A binder at this site on the Escherichia coli DUF4862 family protein had to satisfy several kinds of chemistry at once. Strand edges offered backbone hydrogen bonds, nonpolar side chains needed covering, and charged groups lay close beside both.

The target sequence, possibly a single domain of the protein, was: MPLENVLEVITDYDISICINWARSAIEGRNTTLPLTHTQMAKQAGKLGALMFSGTTLNGAYGEWQDLHAPFAPFCAESLMTTDHVRELFNVAESSTLHFAGIKLLEINATADVHHRIEILRNGIHSLNESR

The starting design, an 85-residue minibinder, was: MRILAFLDDDDDDVQVSPDGRIFVNPDNIPPELLFALLELLDEAEEEGSEESLEAIEERVREAFKDYPEEVVEAIIEALVRAFRR

Computed backbone of the complex, before any changes:
């Protein structure tokens, strides 16, 4: 459902918006729509949370798929960078958010635990260093 | 602000914080789910409205029958809180 329509219907309700970076980027087929969506939700007084998940143009995570690619350069093909985290937090004012998060998954089912932990460590580090 | 890490591919259409605040992801949430949630919230805000936990739970489970149990439980908790404030 388009963000502007959601914002209209929740106007009088105590419901907040969580912007997912990858979902916005996939909708727009670009890396700038996530910032636009964050600005729109903030301007409406409805921005409550940010979620960072990446997408790619090629490789194991596919083309514009919602498969939760990690940050570049940890995932070389990922379109999502720490600059994107920084720009969203510049709009959001982190003191007004209820939470910020990562959803970053290894798509290879046989990847060992150490690799999956590395994804989380890199993601948390990237989020904390950029907010 | 809390920092969260999601460990699997569970749906993030709706999140509920410990204080009962509801968060929606506009790109994920189906319109019918959003409108069902709004209808339930409207009913919860009616003065003199008394809804048992069982009635709230039954209505949420029917409206959101195709959703993961974790999402359904979070919505139930949010609505119960709304009915009791």
């Amino acid at each position: 459902m388009p963000l502007e329509n959601v914002l209209e219907v929740i106007t009088d309700y105590d419901i907040s918006i969580c912007i997912n970076w990858a979902r916005s980027a996939i909708e727009g087929r670009n890396t700038t729509l996530p910032l636009t969506h964050t600005q729109m939700a903030k301007q409406a007084g409805k921005l409550g949370a940010l979620m960072f998940s990446g997408t790619t143009l090629n490789g194991a995570y596919g083309e514009w798929q919602d498969l939760h690619a990690p940050f570049a350069p940890f995932c070389a093909e990922s379109l999502m960078t720490t600059d994107h985290v920084r720009e969203l937090f510049n709009v959001a004012e982190s003191s007004t958010l209820h939470f910020a998060g990562i959803k970053l998954l290894e798509i290879n089912a046989t990847a060992d635990v150490h690799h999956r932990i590395e994804i989380l460590r890199n993601g948390i580090h990237s989020l904390n260093e950029s907010r | 602000m809390r920092i969260l890490a999601f460990l699997d591919d569970d749906d993030d259409d709706v999140q509920v914080s410990p204080d009962g605040r509801i968060f929606v992801n506009p790109d994920n949430i189906p319109p019918e789910l959003l409108f069902a949630l709004l209808e339930l919230l409207d009913e919860a805000e009616e003065e003199g409205s008394e809804e048992s936990l069982e009635a709230i739970e039954e209505r949420v489970r029917e409206a959101f029958k195709d959703y993961p149990e974790e999402v359904v439980e979070a919505i139930i908790e949010a609505l119960v809180r709304a009915f009791r404030r």

In its model, the binder's first strand paired with the target's backbone at Ala100 and Ile102, and its third strand did so at Ser16 and Cys18. Its first helix lay against the target's Val6, Val9, Tyr13 and Ile15. All structures and outcomes here were computed by comparing predicted interfaces, and none was measured. Each round made substitutions in the reference, meaning the best binder so far, and was judged against it.

## Round 1

Methionine in place of Arg21, with proline in place of both Val24 and Leu34, made predicted binding much weaker. The variant could not be placed reliably on the target. Binder Val24 had shared backbone hydrogen bonds with the target's Ser16 and Cys18, and Leu34 sat in a helix. Proline lacks a backbone NH and tends to disrupt both strands and helices, so either proline was a plausible cause.

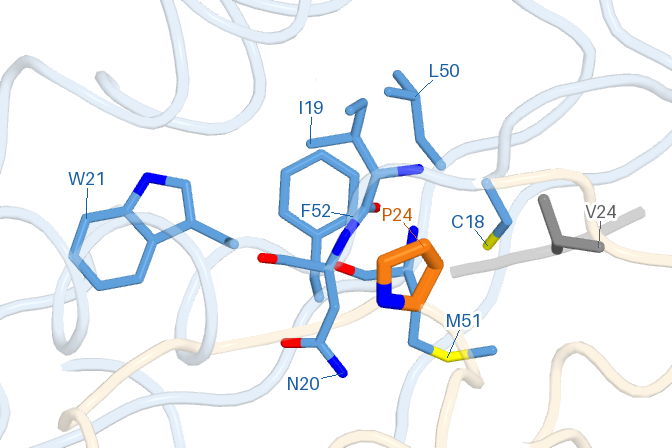
Proline in place of Val24, laid onto the reference pose near target Cys18, Ile19 and Asn20, with the old side chain gray, the new one orange and target residues blue. Here and below, any dashes link polar atoms that lie close in one sampled model; the text goes by what most predictions agree on, which may be fewer bonds.

## Round 2

Predicted binding was much weaker with isoleucine in place of Leu7, lysine in place of Leu34 and arginine in place of Leu38. No dependable complex emerged. Binder Leu7 had touched target Leu120, while the helix leucines had covered the target's Val6, Val9 and Tyr13. Positive charges probably suited that nonpolar patch poorly, although the isoleucine may also have contributed.

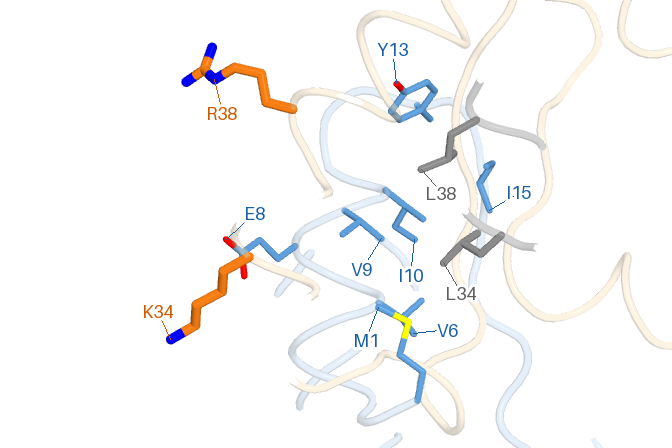
Lysine in place of Leu34 and arginine in place of Leu38, laid onto the reference pose near target Val6, Val9 and Tyr13.

## Round 3

Tyrosine in place of Phe23, glycine in place of Asp27 and serine in place of Asn28 gave weaker predicted binding, with an uncertain pose. The binder's Phe23 had nestled among target Ser16, Gly48, Ala49, His98 and Phe99, where an added hydroxyl may have lacked room. The shortened loop residues could also have lost their hold on target Arg23 and Ser24.

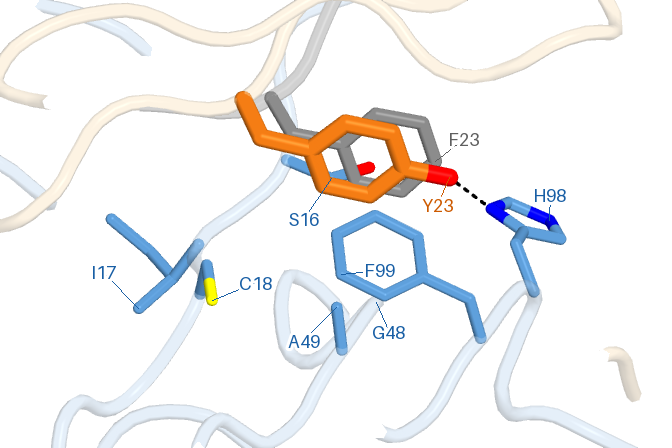
Tyrosine in place of Phe23, among target Ser16, Gly48, Ala49, His98 and Phe99.

## Round 4

With glutamate in place of Asp8 and tryptophan in place of Phe23, predicted binding became much weaker. The model settled on no clear arrangement. Binder Asp8 had only grazed target Lys103 and Leu105, whereas Phe23 was well surrounded. Crowding by the larger indole ring seemed the likelier explanation, though it was not tested alone.

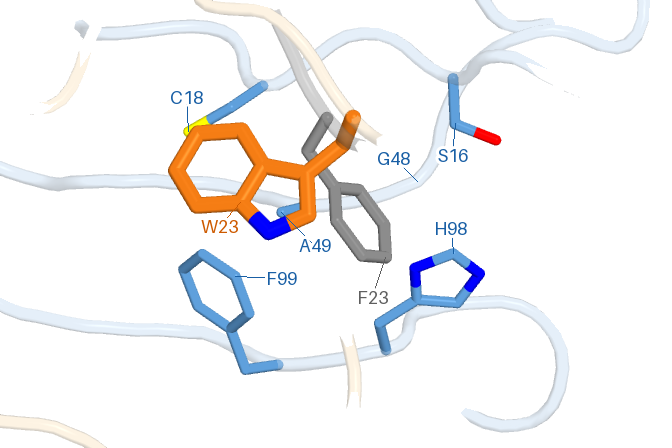
Tryptophan in place of Phe23, beside target Ser16, Gly48, Ala49, His98 and Phe99.

## Round 5

Tyrosine in place of Arg21 and valine in place of Ile29 weakened predicted binding and left the pose in doubt. Binder Arg21 had formed a salt bridge with target Asp14 and a hydrogen bond with His98, while Ile29 only brushed target Met1. A rigid ring may have fitted this polar spot less well than a flexible side chain.

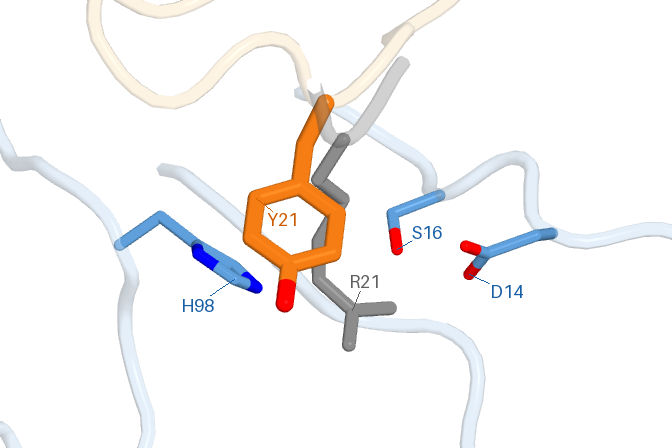
Tyrosine in place of Arg21, near target Asp14, Ser16 and His98.

## Round 6

Alanine in place of Met1 and tyrosine in place of Pro26 left predicted binding about the same, so the reference stayed. Alanine still touched target Leu97 and Phe99 but lost Phe89, His98, Ala100 and Arg131. Tyrosine kept proline's contacts with target Leu3, Val6 and Ile17, reached Pro2 and Ile19, and hydrogen-bonded to Glu27 and His37. Backbone hydrogen bonds to target Met1, Cys18 and Ser24 disappeared, so gains and losses may have cancelled.

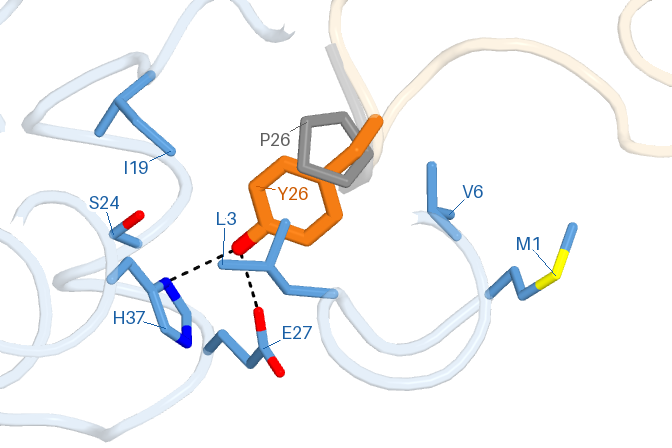
Tyrosine in place of Pro26, with target Leu3, Val6, Ile19, Glu27 and His37.

## Round 7

Serine in place of Ile22, the only substitution, made predicted binding much weaker. No trustworthy pose remained. The binder's isoleucine had rested against target Ile15 while its backbone paired with Ser16. Serine can make the same backbone bonds, but it is small, polar and less inclined to form a strand. The position probably needed nonpolar bulk, whether for the interface or for the binder's own fold.

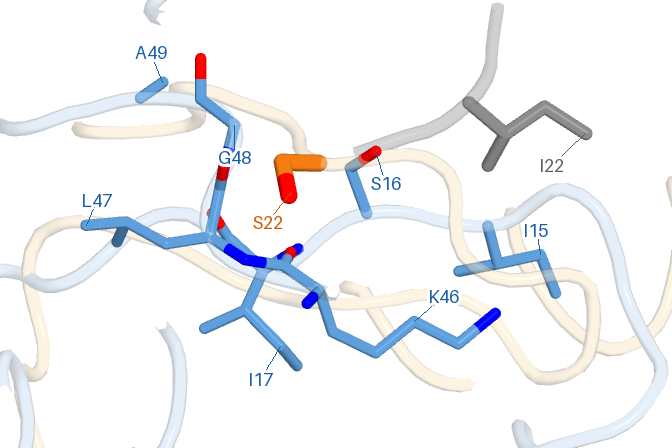
Serine in place of Ile22, laid onto the reference pose beside target Ile15, Ser16 and Ile17.

## Round 8

Predicted binding was weaker with glutamine in place of Met1 and threonine in place of Phe6. The variant's placement was unclear. Binder Met1 had lain against target Phe89, Leu97 and Phe99, and Phe6 against Met51 and Lys103. Since alanine had been tolerated at position 1 in round 6, suspicion fell more on the lost ring, though a polar glutamine could have carried its own cost.

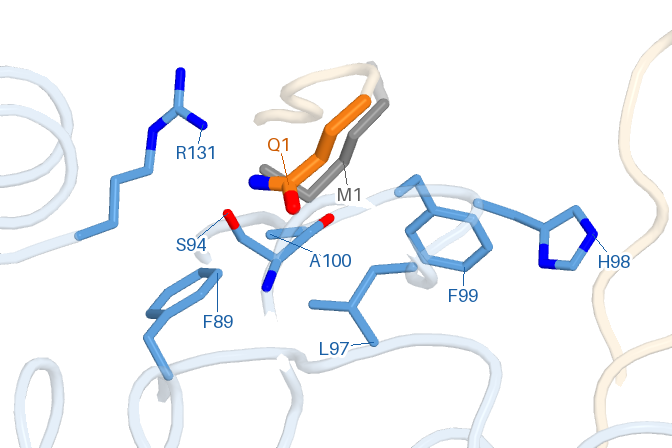
Glutamine in place of Met1, near target Phe89, Leu97, Phe99 and Arg131.

## Round 9

Serine in place of Phe6, glutamate in place of Asp8 and glutamine in place of Val24 produced much weaker predicted binding. The complex was too uncertain to read. Binder Phe6 had covered target Met51 and Val24 had touched Ile15, each from a paired strand. Making both polar plausibly removed the nonpolar support for that pairing.

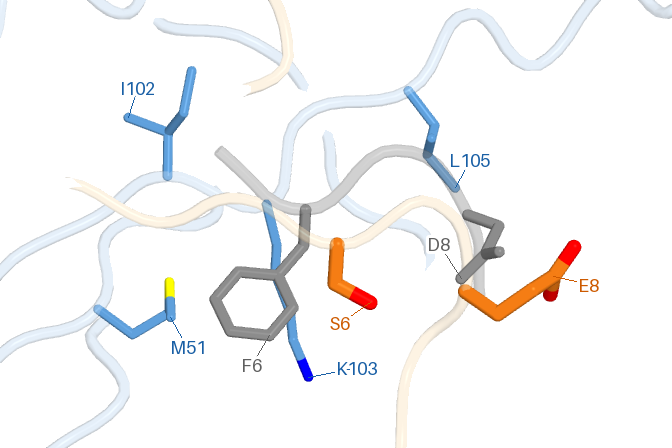
Serine in place of Phe6 and glutamate in place of Asp8, near target Met51, Ile102, Lys103 and Leu105.

## Round 10

Isoleucine in place of Val24 and tryptophan in place of Leu38 left predicted binding much weaker, without a credible pose. The original binder residues had fitted against target Ile15 and against Val9 and Tyr13, respectively. Both replacements were nonpolar but larger, which suggested limited room at one or both positions.

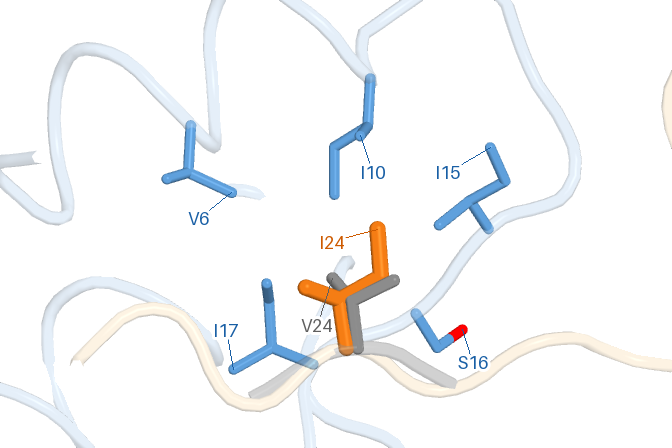
Isoleucine in place of Val24, near target Val6, Ile10, Ile15 and Ile17.

## Round 11

Glutamine in place of Arg21 and arginine in place of Asp42 resulted in weaker predicted binding. Binder Arg21 had engaged target Asp14 and His98, and Asp42 had hydrogen-bonded to Tyr13. Both replacements could still form hydrogen bonds, and with no reliable pose to inspect, the contacts did not explain the loss.

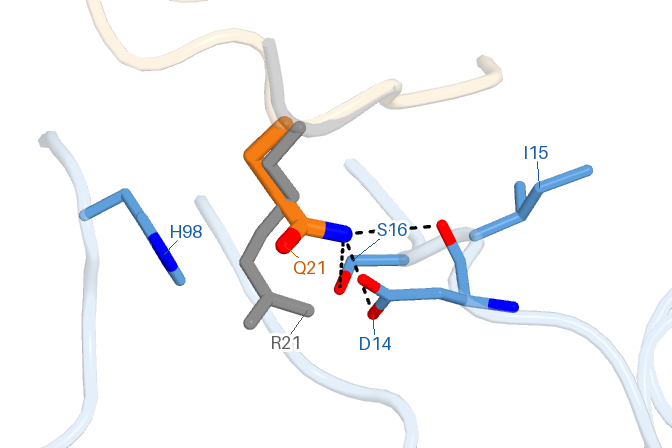
Glutamine in place of Arg21, with target Asp14, Ser16 and His98.

## Round 12

Glutamate in place of Asp9 and glutamine in place of Arg21 made predicted binding stronger, and this variant became the reference. Binder Glu9 gave up the aspartate's hydrogen bond to target His68 and found no lasting partner. Gln21 traded the salt bridge for hydrogen bonds to target Ser16 and to the side chain and backbone of Asp14, while still touching His98. An amide, both donor and acceptor, may have suited this polar cluster. Yet the same glutamine had appeared in round 11, so it could not be credited alone.

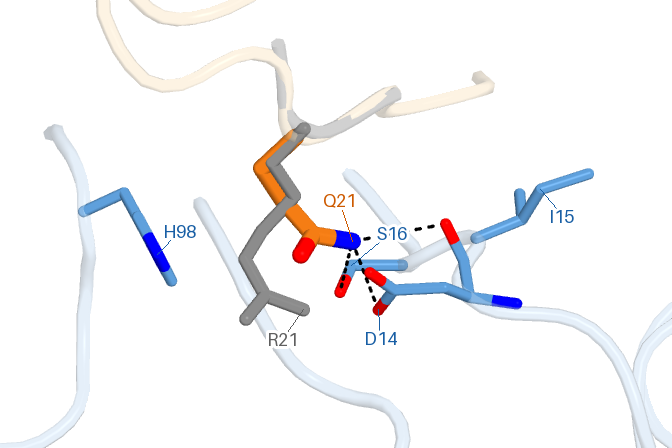
Glutamine in place of Arg21, beside target Asp14, Ile15, Ser16 and His98.

## Round 13

Arginine in place of Ala82 gave much stronger predicted binding and was carried forward. The alanine, in the binder's third helix, had made no consistent contact with the target. Arginine reached target Asp14 and formed a salt bridge, probably supplying the countercharge that position 21 no longer offered. The gain came even though binder Ile22 lost contact with target Ile15, hinting that this contact was not the whole story in round 7.

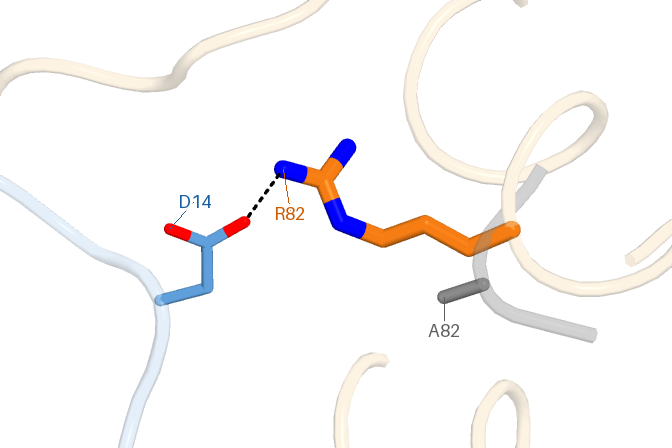
Arginine in place of Ala82, with target Asp14.

## Round 14

Predicted binding became much weaker with valine in place of Ile3, leucine in place of Phe6 and alanine in place of Leu41. Binder Val3 only skimmed target Leu127 and Arg131, where isoleucine had sat firmly. Leu6 kept the backbone pairing and its contacts with target Met51 and Lys103, but lost Phe99 and Gly101. Ala41 still touched target Tyr13 but no longer Ile15. Every substitution removed nonpolar volume, so poorer surface coverage was the likely shared cause.

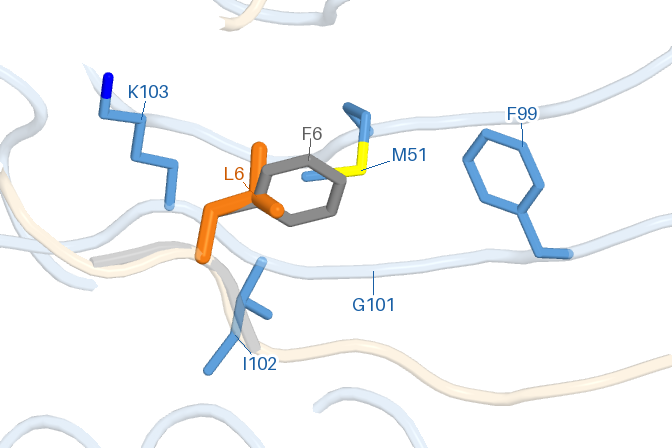
Leucine in place of Phe6, among target Met51, Phe99, Gly101 and Lys103.

## Round 15

Histidine in place of Phe23, phenylalanine in place of Asp27 and arginine in place of Asp42 strengthened predicted binding, and all were kept in the new reference. Binder His23 retained phenylalanine's neighbors, consistent with a pocket suited to compact rings. Phe27 removed a negative charge from beside target Glu27, spread across Leu3, Arg23, Ser24, Glu27 and His37, and hydrogen-bonded to Arg23 through its backbone. Arg42 engaged target Tyr13 as aspartate had.

Elsewhere, binder Asp19 gained a hydrogen bond to target His98, while Gln21 lost its side-chain bond to target Asp14. Position 27 offered the clearest explanation for the gain, but no variant isolated it.

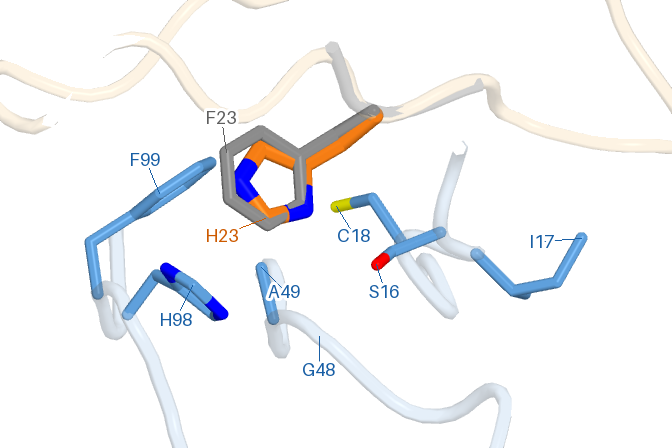
Histidine in place of Phe23, among target Ser16, Gly48, Ala49, His98 and Phe99.

## Round 16

Isoleucine in place of Leu4, isoleucine in place of Pro26 and tyrosine in place of Glu45 made predicted binding much weaker. The pose became unreliable. Binder Leu4 had touched target Phe99 from within a paired strand, and Pro26 had met Leu3, Val6 and Ile17. Branching next to the backbone may have disturbed either fit, though proline itself had proved replaceable in round 6. Removing Glu45's charge from near target Asp14 did not compensate.

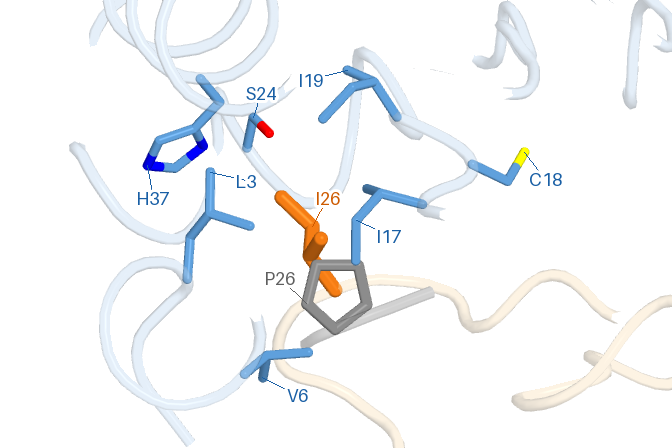
Isoleucine in place of Pro26, near target Leu3, Val6 and Ile17.

## Round 17

With glutamate in place of Asp8 and glutamine in place of Phe27, predicted binding was essentially unchanged, and neither was kept. Binder Glu8 touched target Leu105 as before. Gln27 lost the ring's contacts with target Leu3 and His37 but hydrogen-bonded to Ser24 and Glu27, while binder Asp12 gained a salt bridge to target Arg23. Position 27 apparently accepted either an aromatic or a neutral polar side chain.

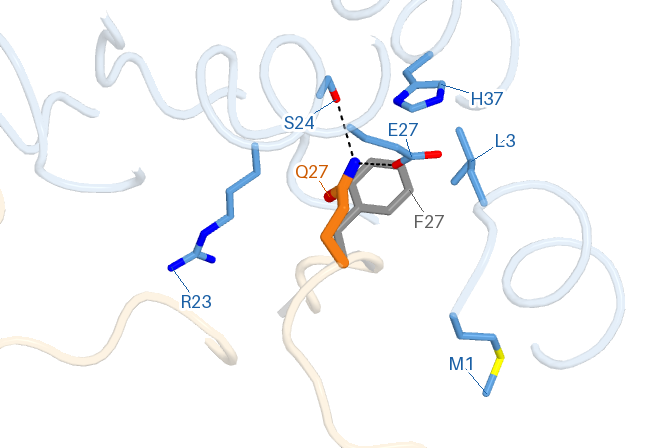
Glutamine in place of Phe27, with target Leu3, Arg23, Ser24, Glu27 and His37.

## Round 18

Methionine in place of Gln15 made no appreciable difference to predicted binding and was not retained. It kept the contact with target Phe99 and added Cys18. Nearby, binder Asp11 gained a salt bridge to target Lys103, while Phe6 lost side-chain contact with target Ile102 and Asp8 left Leu105. The extra nonpolar contact seemed to bring no net benefit.

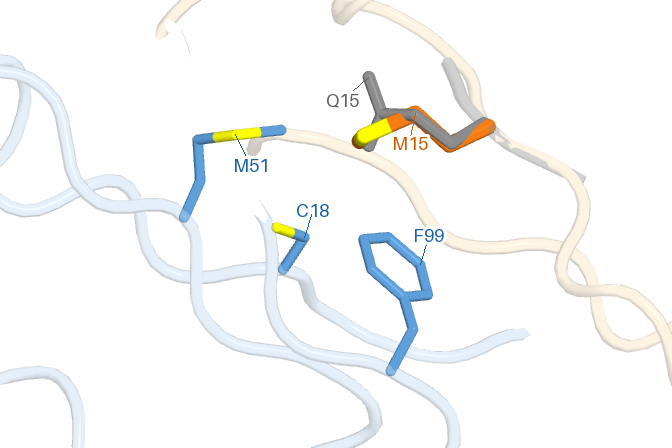
Methionine in place of Gln15, near target Cys18, Met51 and Phe99.

## The design and the target's preferences

The best design came from round 15 and carried Glu9, Gln21, His23, Phe27, Arg42 and Arg82. Its modelled interface was confident, and its predicted binding was much stronger than that of the starting design.

Its sequence was: MRILAFLDEDDDDVQVSPDGQIHVNPFNIPPELLFALLELLREAEEEGSEESLEAIEERVREAFKDYPEEVVEAIIEALVRRFRR

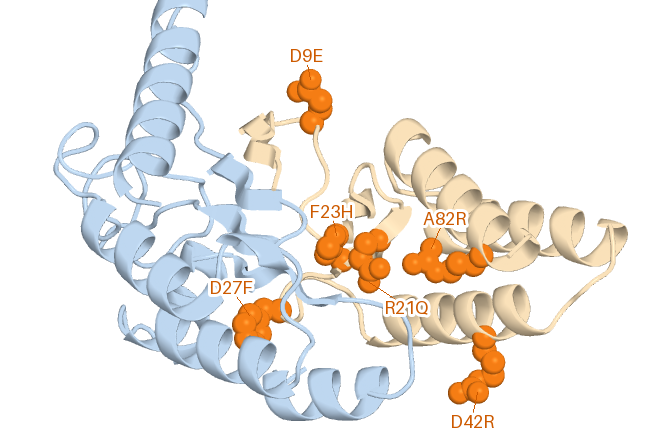
The whole final complex, with the target pale blue, the binder pale orange and side chains that differ from the start as orange spheres.

The predictions favored preserving both strand pairings, with binder residues 2 to 6 along target Ala100 and Ile102, and residues 22 and 24 along Ser16 and Cys18. They also favored nonpolar side chains of the original size at binder Ile3, Leu4, Phe6, Ile22 and Val24, and at Leu34, Leu38 and Leu41 on the helix facing the target's Val9, Tyr13 and Ile15. Of these, only Ile22 was tested alone.

The clearest gain came from a positive charge reaching target Asp14 from binder position 82. In the final model, binder Arg85 formed a salt bridge there too. The favored designs had a flexible polar residue at binder position 21, a compact ring at 23, and phenylalanine or glutamine at 27, beside target Glu27. Binder positions 8 and 15 tolerated the replacements tried on the final design.

The predictions argued against proline within the paired strands or the contacting helix, charges on that helix's nonpolar face, larger rings at binder position 23, and shrinking the side chains that covered the target's nonpolar patches.